Biochemist: The target is a CopZ zinc binding domain-containing protein from Bacillales: MKIITLKSMLKPSVLDSLNPSLTHYFYSTKDCDVVYFDTEKKLYLKSEVKVSVHQKDDSSTVPVCYCFSWTKEKIKKYEEQELSPKPLEHIRVNVKADRCGCEVNNPQGSCCMGYVTKYIKSF

The starting nanobody, numbered sequentially along its chain, is: QVQLQESGGGLVQAGGSLRLTCALSERTLGIDVAGWFRQPPGKEREFVASLFWRDGGTHYTDSVKGRFTISRDNAENTLYLQMNSLKTEDTAVYYCAAYRVVRTRRPTLEDYWGQGTQVTVSS

Here is the predicted structure of the unmutated complex.
């Protein structure tokens, strides 16, 4: 992961323990509170992250696309009611326009399109 | 009990290739991340590449991007590092490492290290 993601996502109360020279990993396992860890065994829990992490929280109101504010609830509504803009098209257009800030908005620090695509196909 | 054993090191001319292998001795590991570190002569050990065991996501230090490829063989529980276009700066002892989040009430991180394999790149 890029260090800017950790600097952006961690609560200020834990930033003084961040070692920016180490490699950090996003830990996506659902039934565990660990969100990040570094190569010298420092752990960061979901309680130390500024936002709800959708991999740790099944609520339909937690964003699955943080940059453009798509939740499971909103995506389902737009797909079922055929509302505009379509979720994937909205995300795609904005990513192509270089508006996405995934590294500083998404706890995982990466693009949400893969997850959103999979979620829509599960309908 | 996790044991890691590196092999594939040796002497190679600049521009050449080597493939490092890391055998993990225990199939029931629950390893979350595995990777390669290196220690150049007279320098501290540094990160080279890593791979998420579950989803295959990879990460590389900038100096090896496009030249090194990390991969795994699920059937043999083996991690690889393909090193192409080697430079004298790549001379180091290369270590395989693995990390596991121990999911208890107070999570901890376990790390496992091999003994290292020497890679020497001559001009």
């Amino acid at each position: 992961m890029k260090i800017i993601t950790l600097k952006s996502m961690l609560k200020p109360s834990v930033l003084d323990s961040l070692n920016p020279s180490l490699t950090h990993y996003f830990y996506s396992t659902k039934d565990c509170d660990v969100v990040y860890f570094d190569t010298e065994k420092k752990l960061y829990l979901k309680s130390e992250v500024k936002v709800s992490v959708h991999q740790k929280d099944d609520s339909s109101t937690v964003p699955v696309c943080y940059c453009f504010s798509w939740t499971k609830e909103k995506i389902k509504k737009y797909e079922e009611q055929e509302l505009s803009p379509k979720p994937l098209e909205h995300i795609r257009v904005n990513v192509k326009a270089d508006r996405c800030g995934c590294e500083v908005n998404n706890p995982q620090g990466s693009c949400c399109m893969g997850y959103v695509t999979k979620y829509i196909k599960s309908f | 009990q996790v044991q890691l054993q590196e092999s594939g090191g040796g002497l190679v001319q600049a521009g050449g290739s080597l493939r490092l292998t890391c055998a993990l001795s225990e199939r029931t590991l629950g390893i979350d991340v595995a990777g390669w570190f290196r220690q150049p002569p007279g320098k501290e050990r540094e990160f080279v590449a890593s791979l998420f065991w579950r989803d295959g996501g990879t990460h590389y230090t900038d100096s090896v991007k496009g030249r090194f490829t990390i991969s795994r063989d699920n059937a043999e529980n083996t991690l690889y590092l393909q090193m192409n276009s080697l430079k004298t700066e790549d001379t180091a002892v290369y270590y395989c490492a693995a990390y596991r989040v121990v999911r208890t009430r107070r999570p901890t991180l376990e790390d496992y290290w091999g003994q290292g394999t020497q890679v020497t790149v001559s001009s």

Structural biologist: All structures and binding outcomes here are computed predictions, untested by experiment.

Biochemist: The first round makes F52W in the binder's CDR2. What happens?

Structural biologist: It is predicted to bind better and becomes the best design so far. Phe52 touches only the target's Tyr25, whereas tryptophan also reaches Phe26, Tyr27 and Phe37. The larger ring probably covers this aromatic patch more fully, although the binder's Tyr99 loses contact with target Phe37.

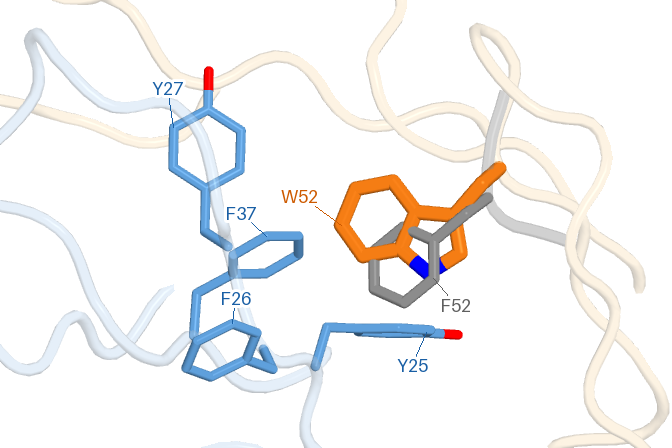
F52W is shown with the old side chain gray, the new one orange, and target Tyr25, Phe26, Tyr27 and Phe37 blue. Each close-up shows one of several predicted models, with close polar atoms joined by dashes; some don't hold up in repeat predictions, and the text doesn't count them.

Biochemist: What about Y99V, in CDR3?

Structural biologist: That is expected to hurt badly. The binder's Tyr99 rests against target Thr39 and hydrogen bonds to its backbone. With valine, the nanobody cannot be placed reliably on the target. A short, branched side chain may be unable to span the gap, and tyrosine stays.

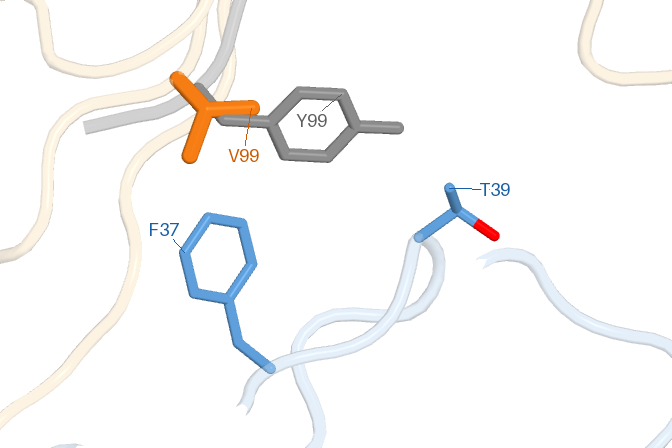
Y99V is shown beside target Phe37 and Thr39.

Biochemist: And R103V, further along that loop?

Structural biologist: The modelled interface deteriorates, so the substitution is dropped. The binder's Arg103 lies against target Thr29 and Cys32, while valine keeps only Cys32. Arginine's length seems useful for reaching across this target loop.

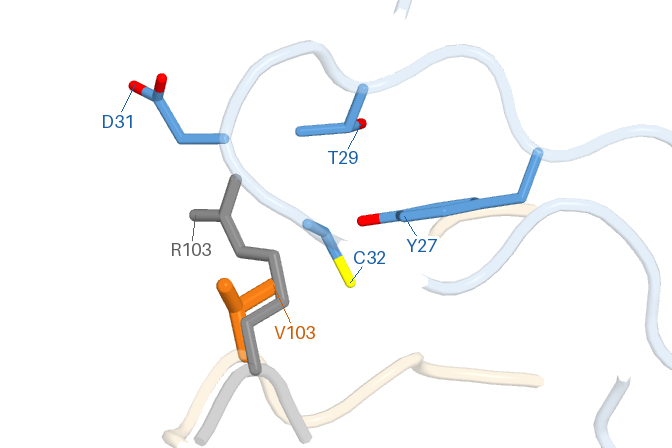
R103V appears with target Tyr27, Thr29, Asp31 and Cys32.

Biochemist: How does S50N+D111S fare, changing CDR2 and CDR3 together?

Structural biologist: The pair is predicted to be advantageous and is carried forward with Trp52. The binder's Asn50 still meets target Tyr25 but lacks serine's hydrogen bond to it. Replacing the binder's Asp111 removes a salt bridge with target Lys41, which Ser111 only grazes.

Elsewhere, the binder's framework Phe37 picks up target Thr23, and its Tyr99 regains target Phe37 but loses the hydrogen bond to Thr39. Its Trp52 also parts from target Phe26. These exchanges do not clearly explain the gain, and neither substitution can be credited alone.

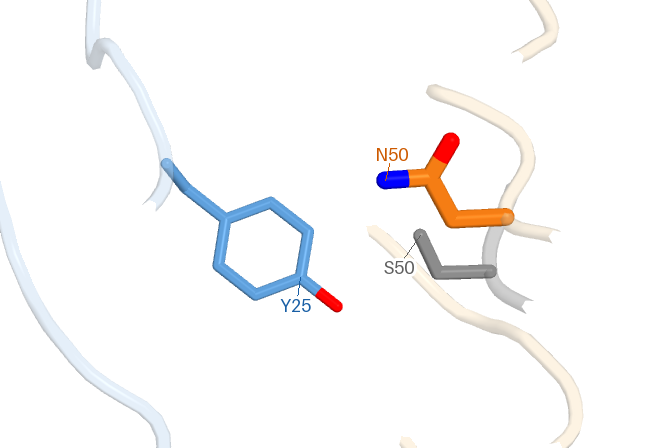
S50N is shown next to target Tyr25.

Biochemist: What does L109R do in CDR3?

Structural biologist: It is predicted to bind far worse. The binder's Leu109 sits against target Phe37 and Lys41, and the arginine variant has no dependable bound arrangement. Leucine plausibly suits the aromatic ring and lysine's hydrocarbon stem, whereas arginine brings a positive charge near another.

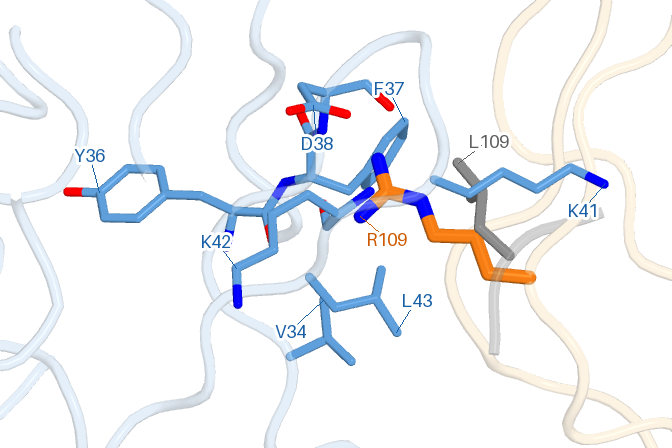
L109R is overlaid on the earlier design's pose, near target Phe37, Lys41 and Leu43.

Biochemist: Next comes W52Q+R103M, in CDR2 and CDR3. What is the result?

Structural biologist: The modelled interface deteriorates sharply. In the best design so far, Trp52 contacts target Tyr25 and Phe37, while Arg103 hydrogen bonds to target Tyr27 and lies along it, Thr29 and Cys32. The variant's placement is uncertain. Glutamine gives up the broad ring and methionine the hydrogen-bonding tip, so either or both could be responsible.

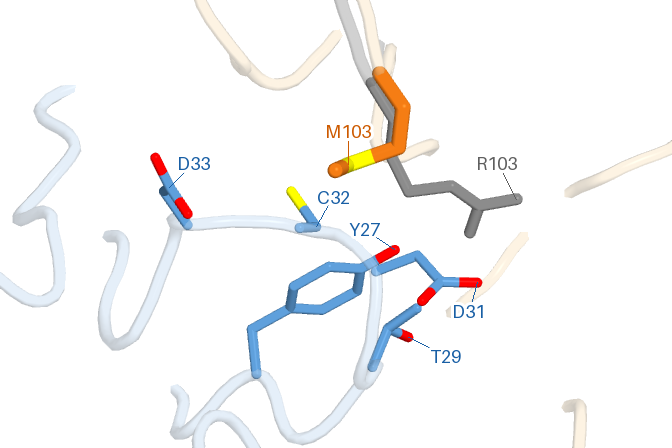
R103M is superimposed on the earlier design's pose, with target Tyr27, Thr29 and Cys32.

Biochemist: What about the CDR3 neighbours, T108Y+L109H?

Structural biologist: Together they are predicted to be very damaging. The binder's Thr108 only brushes target Leu43, while its Leu109 contacts target Phe37 and Lys41. No convincing complex emerges after the change. Histidine may be too polar to replace leucine, but the added bulk of tyrosine could also matter.

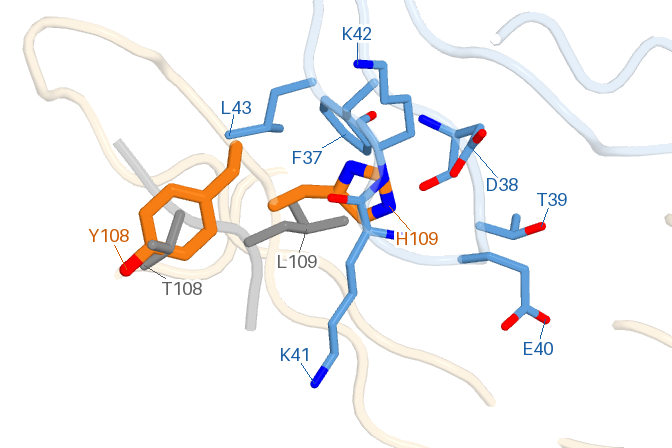
T108Y+L109H is laid over the earlier design's pose, beside target Phe37, Lys41 and Leu43.

Biochemist: Back at binder position 99, how does Y99Q do?

Structural biologist: The modelled interface improves, making this the best design so far. Tyr99 touches target Tyr25, Phe37 and Thr39, and glutamine keeps the latter two. The binder's Pro107 now reaches target Leu45, and its Ser111 meets target Glu40 and hydrogen bonds to the Thr39 backbone. Its Arg103 loses target Thr29.

My inference is that glutamine retains the reach that valine lacks, while being slimmer and more flexible than tyrosine, letting CDR3 settle differently.

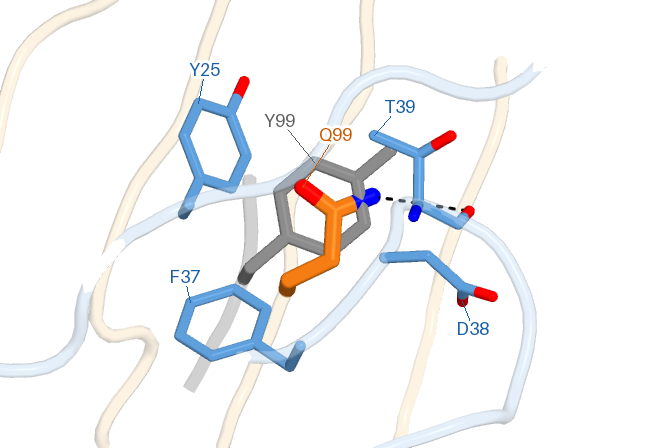
Y99Q is shown among target Tyr25, Phe37, Asp38 and Thr39.

Biochemist: With Gln99 in place, what follows from V101T in the same loop?

Structural biologist: It is expected to hurt greatly. The binder's Val101 nestles among target Tyr27, Val34 and Phe37, and with threonine the docking becomes unreliable. Threonine has nearly the same shape but swaps a methyl for a hydroxyl, which suggests that burying a polar group here is costly.

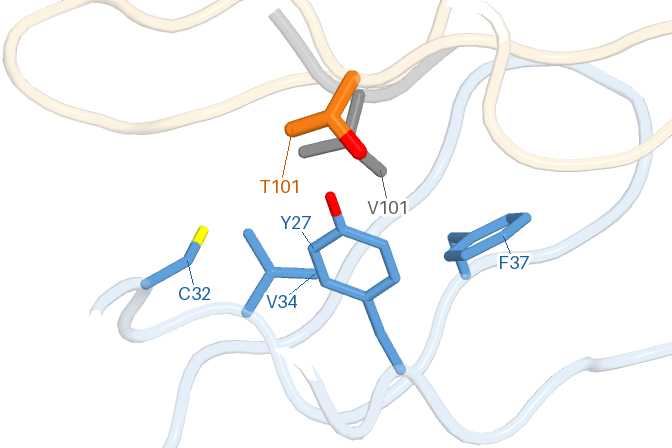
V101T is overlaid on the earlier design's pose, with target Tyr27, Val34 and Phe37.

Biochemist: And P107V, also in CDR3?

Structural biologist: Much worse binding is predicted. The binder's Pro107 leans on target Val34 and Leu45, but no trustworthy contacts can be assigned to valine. Since both are nonpolar, proline's contribution may lie in its ring shape or its restraint on the loop's backbone.

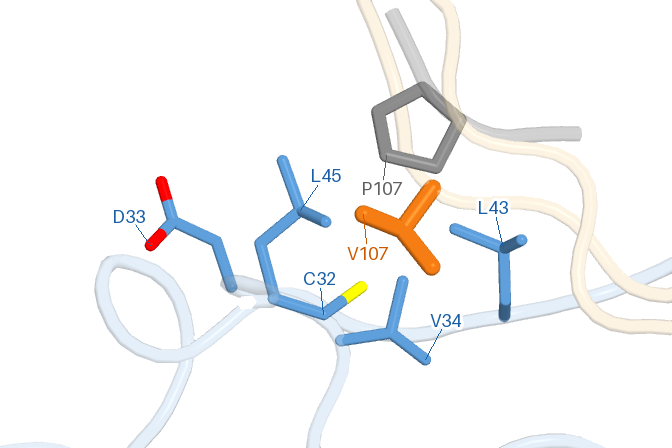
P107V is placed on the earlier design's pose, near target Val34, Leu43 and Leu45.

Biochemist: How does the design respond to L109T?

Structural biologist: That substitution is predicted to be highly damaging. Leucine's contacts with target Phe37 and Lys41 give way to an ill-defined complex. Threonine is shorter and more polar, so it probably covers that surface poorly even without arginine's charge.

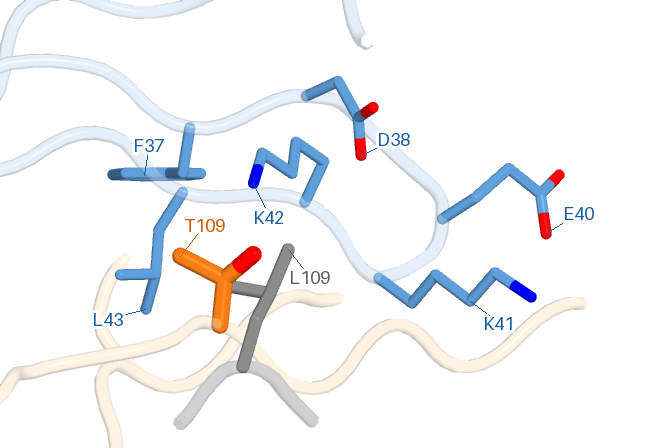
L109T is superimposed on the earlier design's pose, beside target Phe37 and Lys41.

Biochemist: What does L109G give?

Structural biologist: It too is predicted to bind far worse, with no settled position on the target. Glycine leaves no side chain to fill the space beside target Phe37 and Lys41, and it may also loosen CDR3.

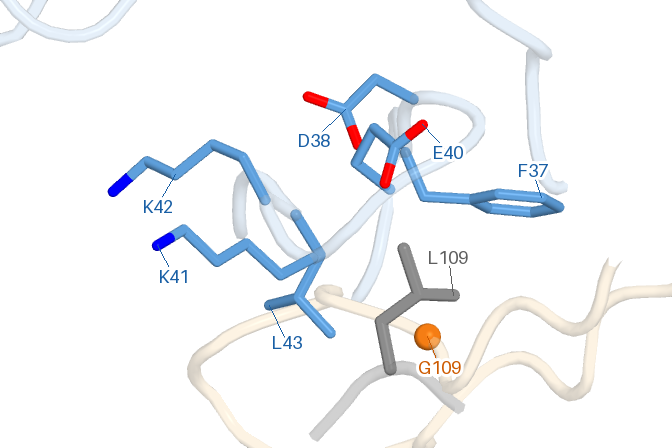
L109G is laid over the earlier design's pose, with target Phe37, Lys41 and Leu43.

Biochemist: This round combines CDR1 and CDR3 substitutions in D32S+V101L. How does it turn out?

Structural biologist: The modelled interface deteriorates severely. Beforehand, the binder's Asp32 touches and hydrogen bonds to target Tyr27, while its Val101 fits against target Tyr27, Val34 and Phe37. Afterwards the arrangement is too uncertain to read. Serine might fall short of the hydrogen bond, or leucine might crowd the patch, but the effects cannot be separated.

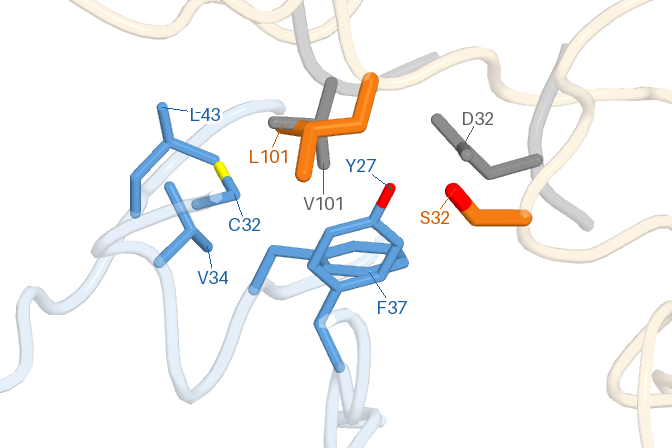
D32S+V101L is shown with target Tyr27, Val34 and Phe37.

Biochemist: What about an aromatic side chain, with L109F?

Structural biologist: Phenylalanine is expected to hurt a great deal. It yields no reliable counterpart to leucine's fit against target Phe37 and Lys41. Hydrophobicity alone therefore seems insufficient, and the site probably depends on leucine's size and branched shape as well.

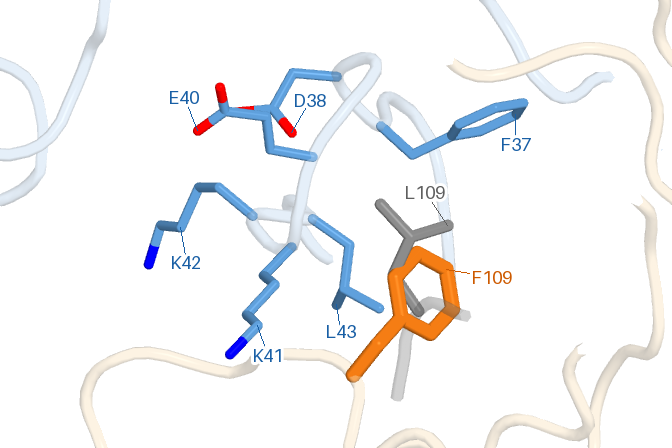
L109F appears beside target Phe37, Lys41 and Leu43.

Biochemist: And the pair D32A+L109N?

Structural biologist: That design is predicted to bind much worse, and its placement is unresolved. Alanine cannot make the hydrogen bond from the binder's Asp32 to target Tyr27, and asparagine puts a polar amide where leucine meets target Phe37 and Lys41. Losing leucine might be enough, so this says little about Asp32 itself.

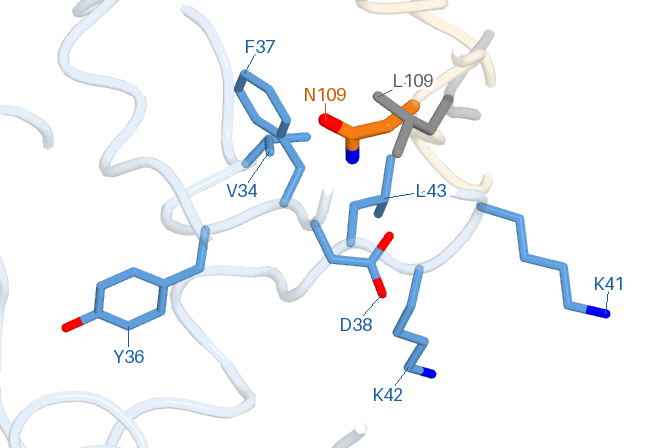
L109N is overlaid on the earlier design's pose, near target Val34, Phe37 and Lys41.

Biochemist: What happens with P107I+L109Y, both in CDR3?

Structural biologist: The combination is predicted to be strongly damaging. Proline's contacts with target Val34 and Leu45, and leucine's with target Phe37 and Lys41, have no credible replacements in the model. Both new residues are bulkier and may fit poorly, and both positions are sensitive when changed alone.

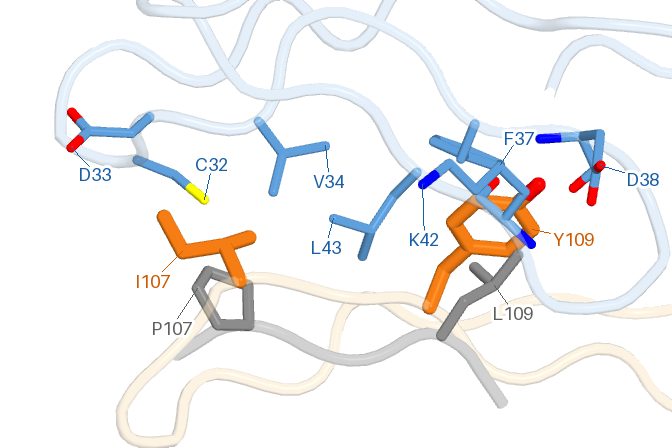
P107I+L109Y is placed on the earlier design's pose, with target Val34, Phe37 and Leu43.

Biochemist: In CDR2, what is the effect of N50M?

Structural biologist: It is expected to hurt substantially, so asparagine stays. The binder's Asn50 lies against target Tyr25, whereas methionine leaves the binding mode in doubt. Serine and asparagine are both small and polar, and a longer, nonpolar chain may not fit beside that ring.

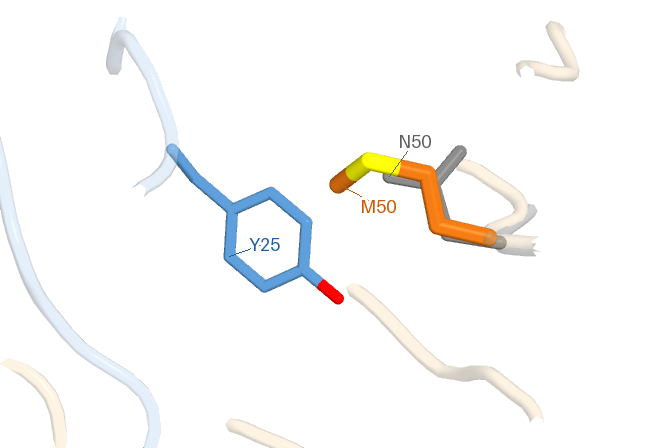
N50M is superimposed on the earlier design's pose, next to target Tyr25.

Biochemist: Which design comes out best overall?

Structural biologist: The one carrying S50N+F52W+Y99Q+D111S, which is predicted to bind far better than the start and has a confidently modelled interface. Its sequence is: QVQLQESGGGLVQAGGSLRLTCALSERTLGIDVAGWFRQPPGKEREFVANLWWRDGGTHYTDSVKGRFTISRDNAENTLYLQMNSLKTEDTAVYYCAAQRVVRTRRPTLESYWGQGTQVTVSS

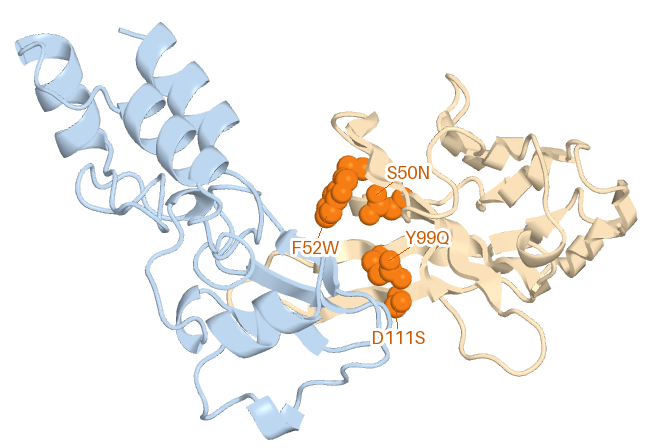
The final complex is shown with the target pale blue, the binder pale orange and the side chains of S50N+F52W+Y99Q+D111S as orange spheres.

Biochemist: So what does this target want from a binder?

Structural biologist: The predictions favor closely fitted nonpolar cover over the target's strand residues Tyr25, Tyr27 and Phe37 and nearby Val34. On the binder, that means a broad tryptophan ring at 52, valine at 101, proline at 107 and leucine at 109. The binder's Val33 also covers this patch, though it is never varied.

Around that core, they favor a small polar residue at binder position 50, glutamine's slender reach at 99, and a long arginine at 103 against target Tyr27 and Cys32. The binder's Asp32 hydrogen bonds to target Tyr27, its Ser111 and framework Trp113 hydrogen bond to the target's Thr39 backbone, and its Arg45 forms a salt bridge with target Glu40. No round isolates the value of those polar links.

The predictions argue against valine at binder positions 99, 103 or 107, a hydroxyl at 101, and methionine at 50. Most consistently, they favor leaving the binder's Leu109 alone, since charged, polar, tiny and aromatic replacements are all expected to bind far worse.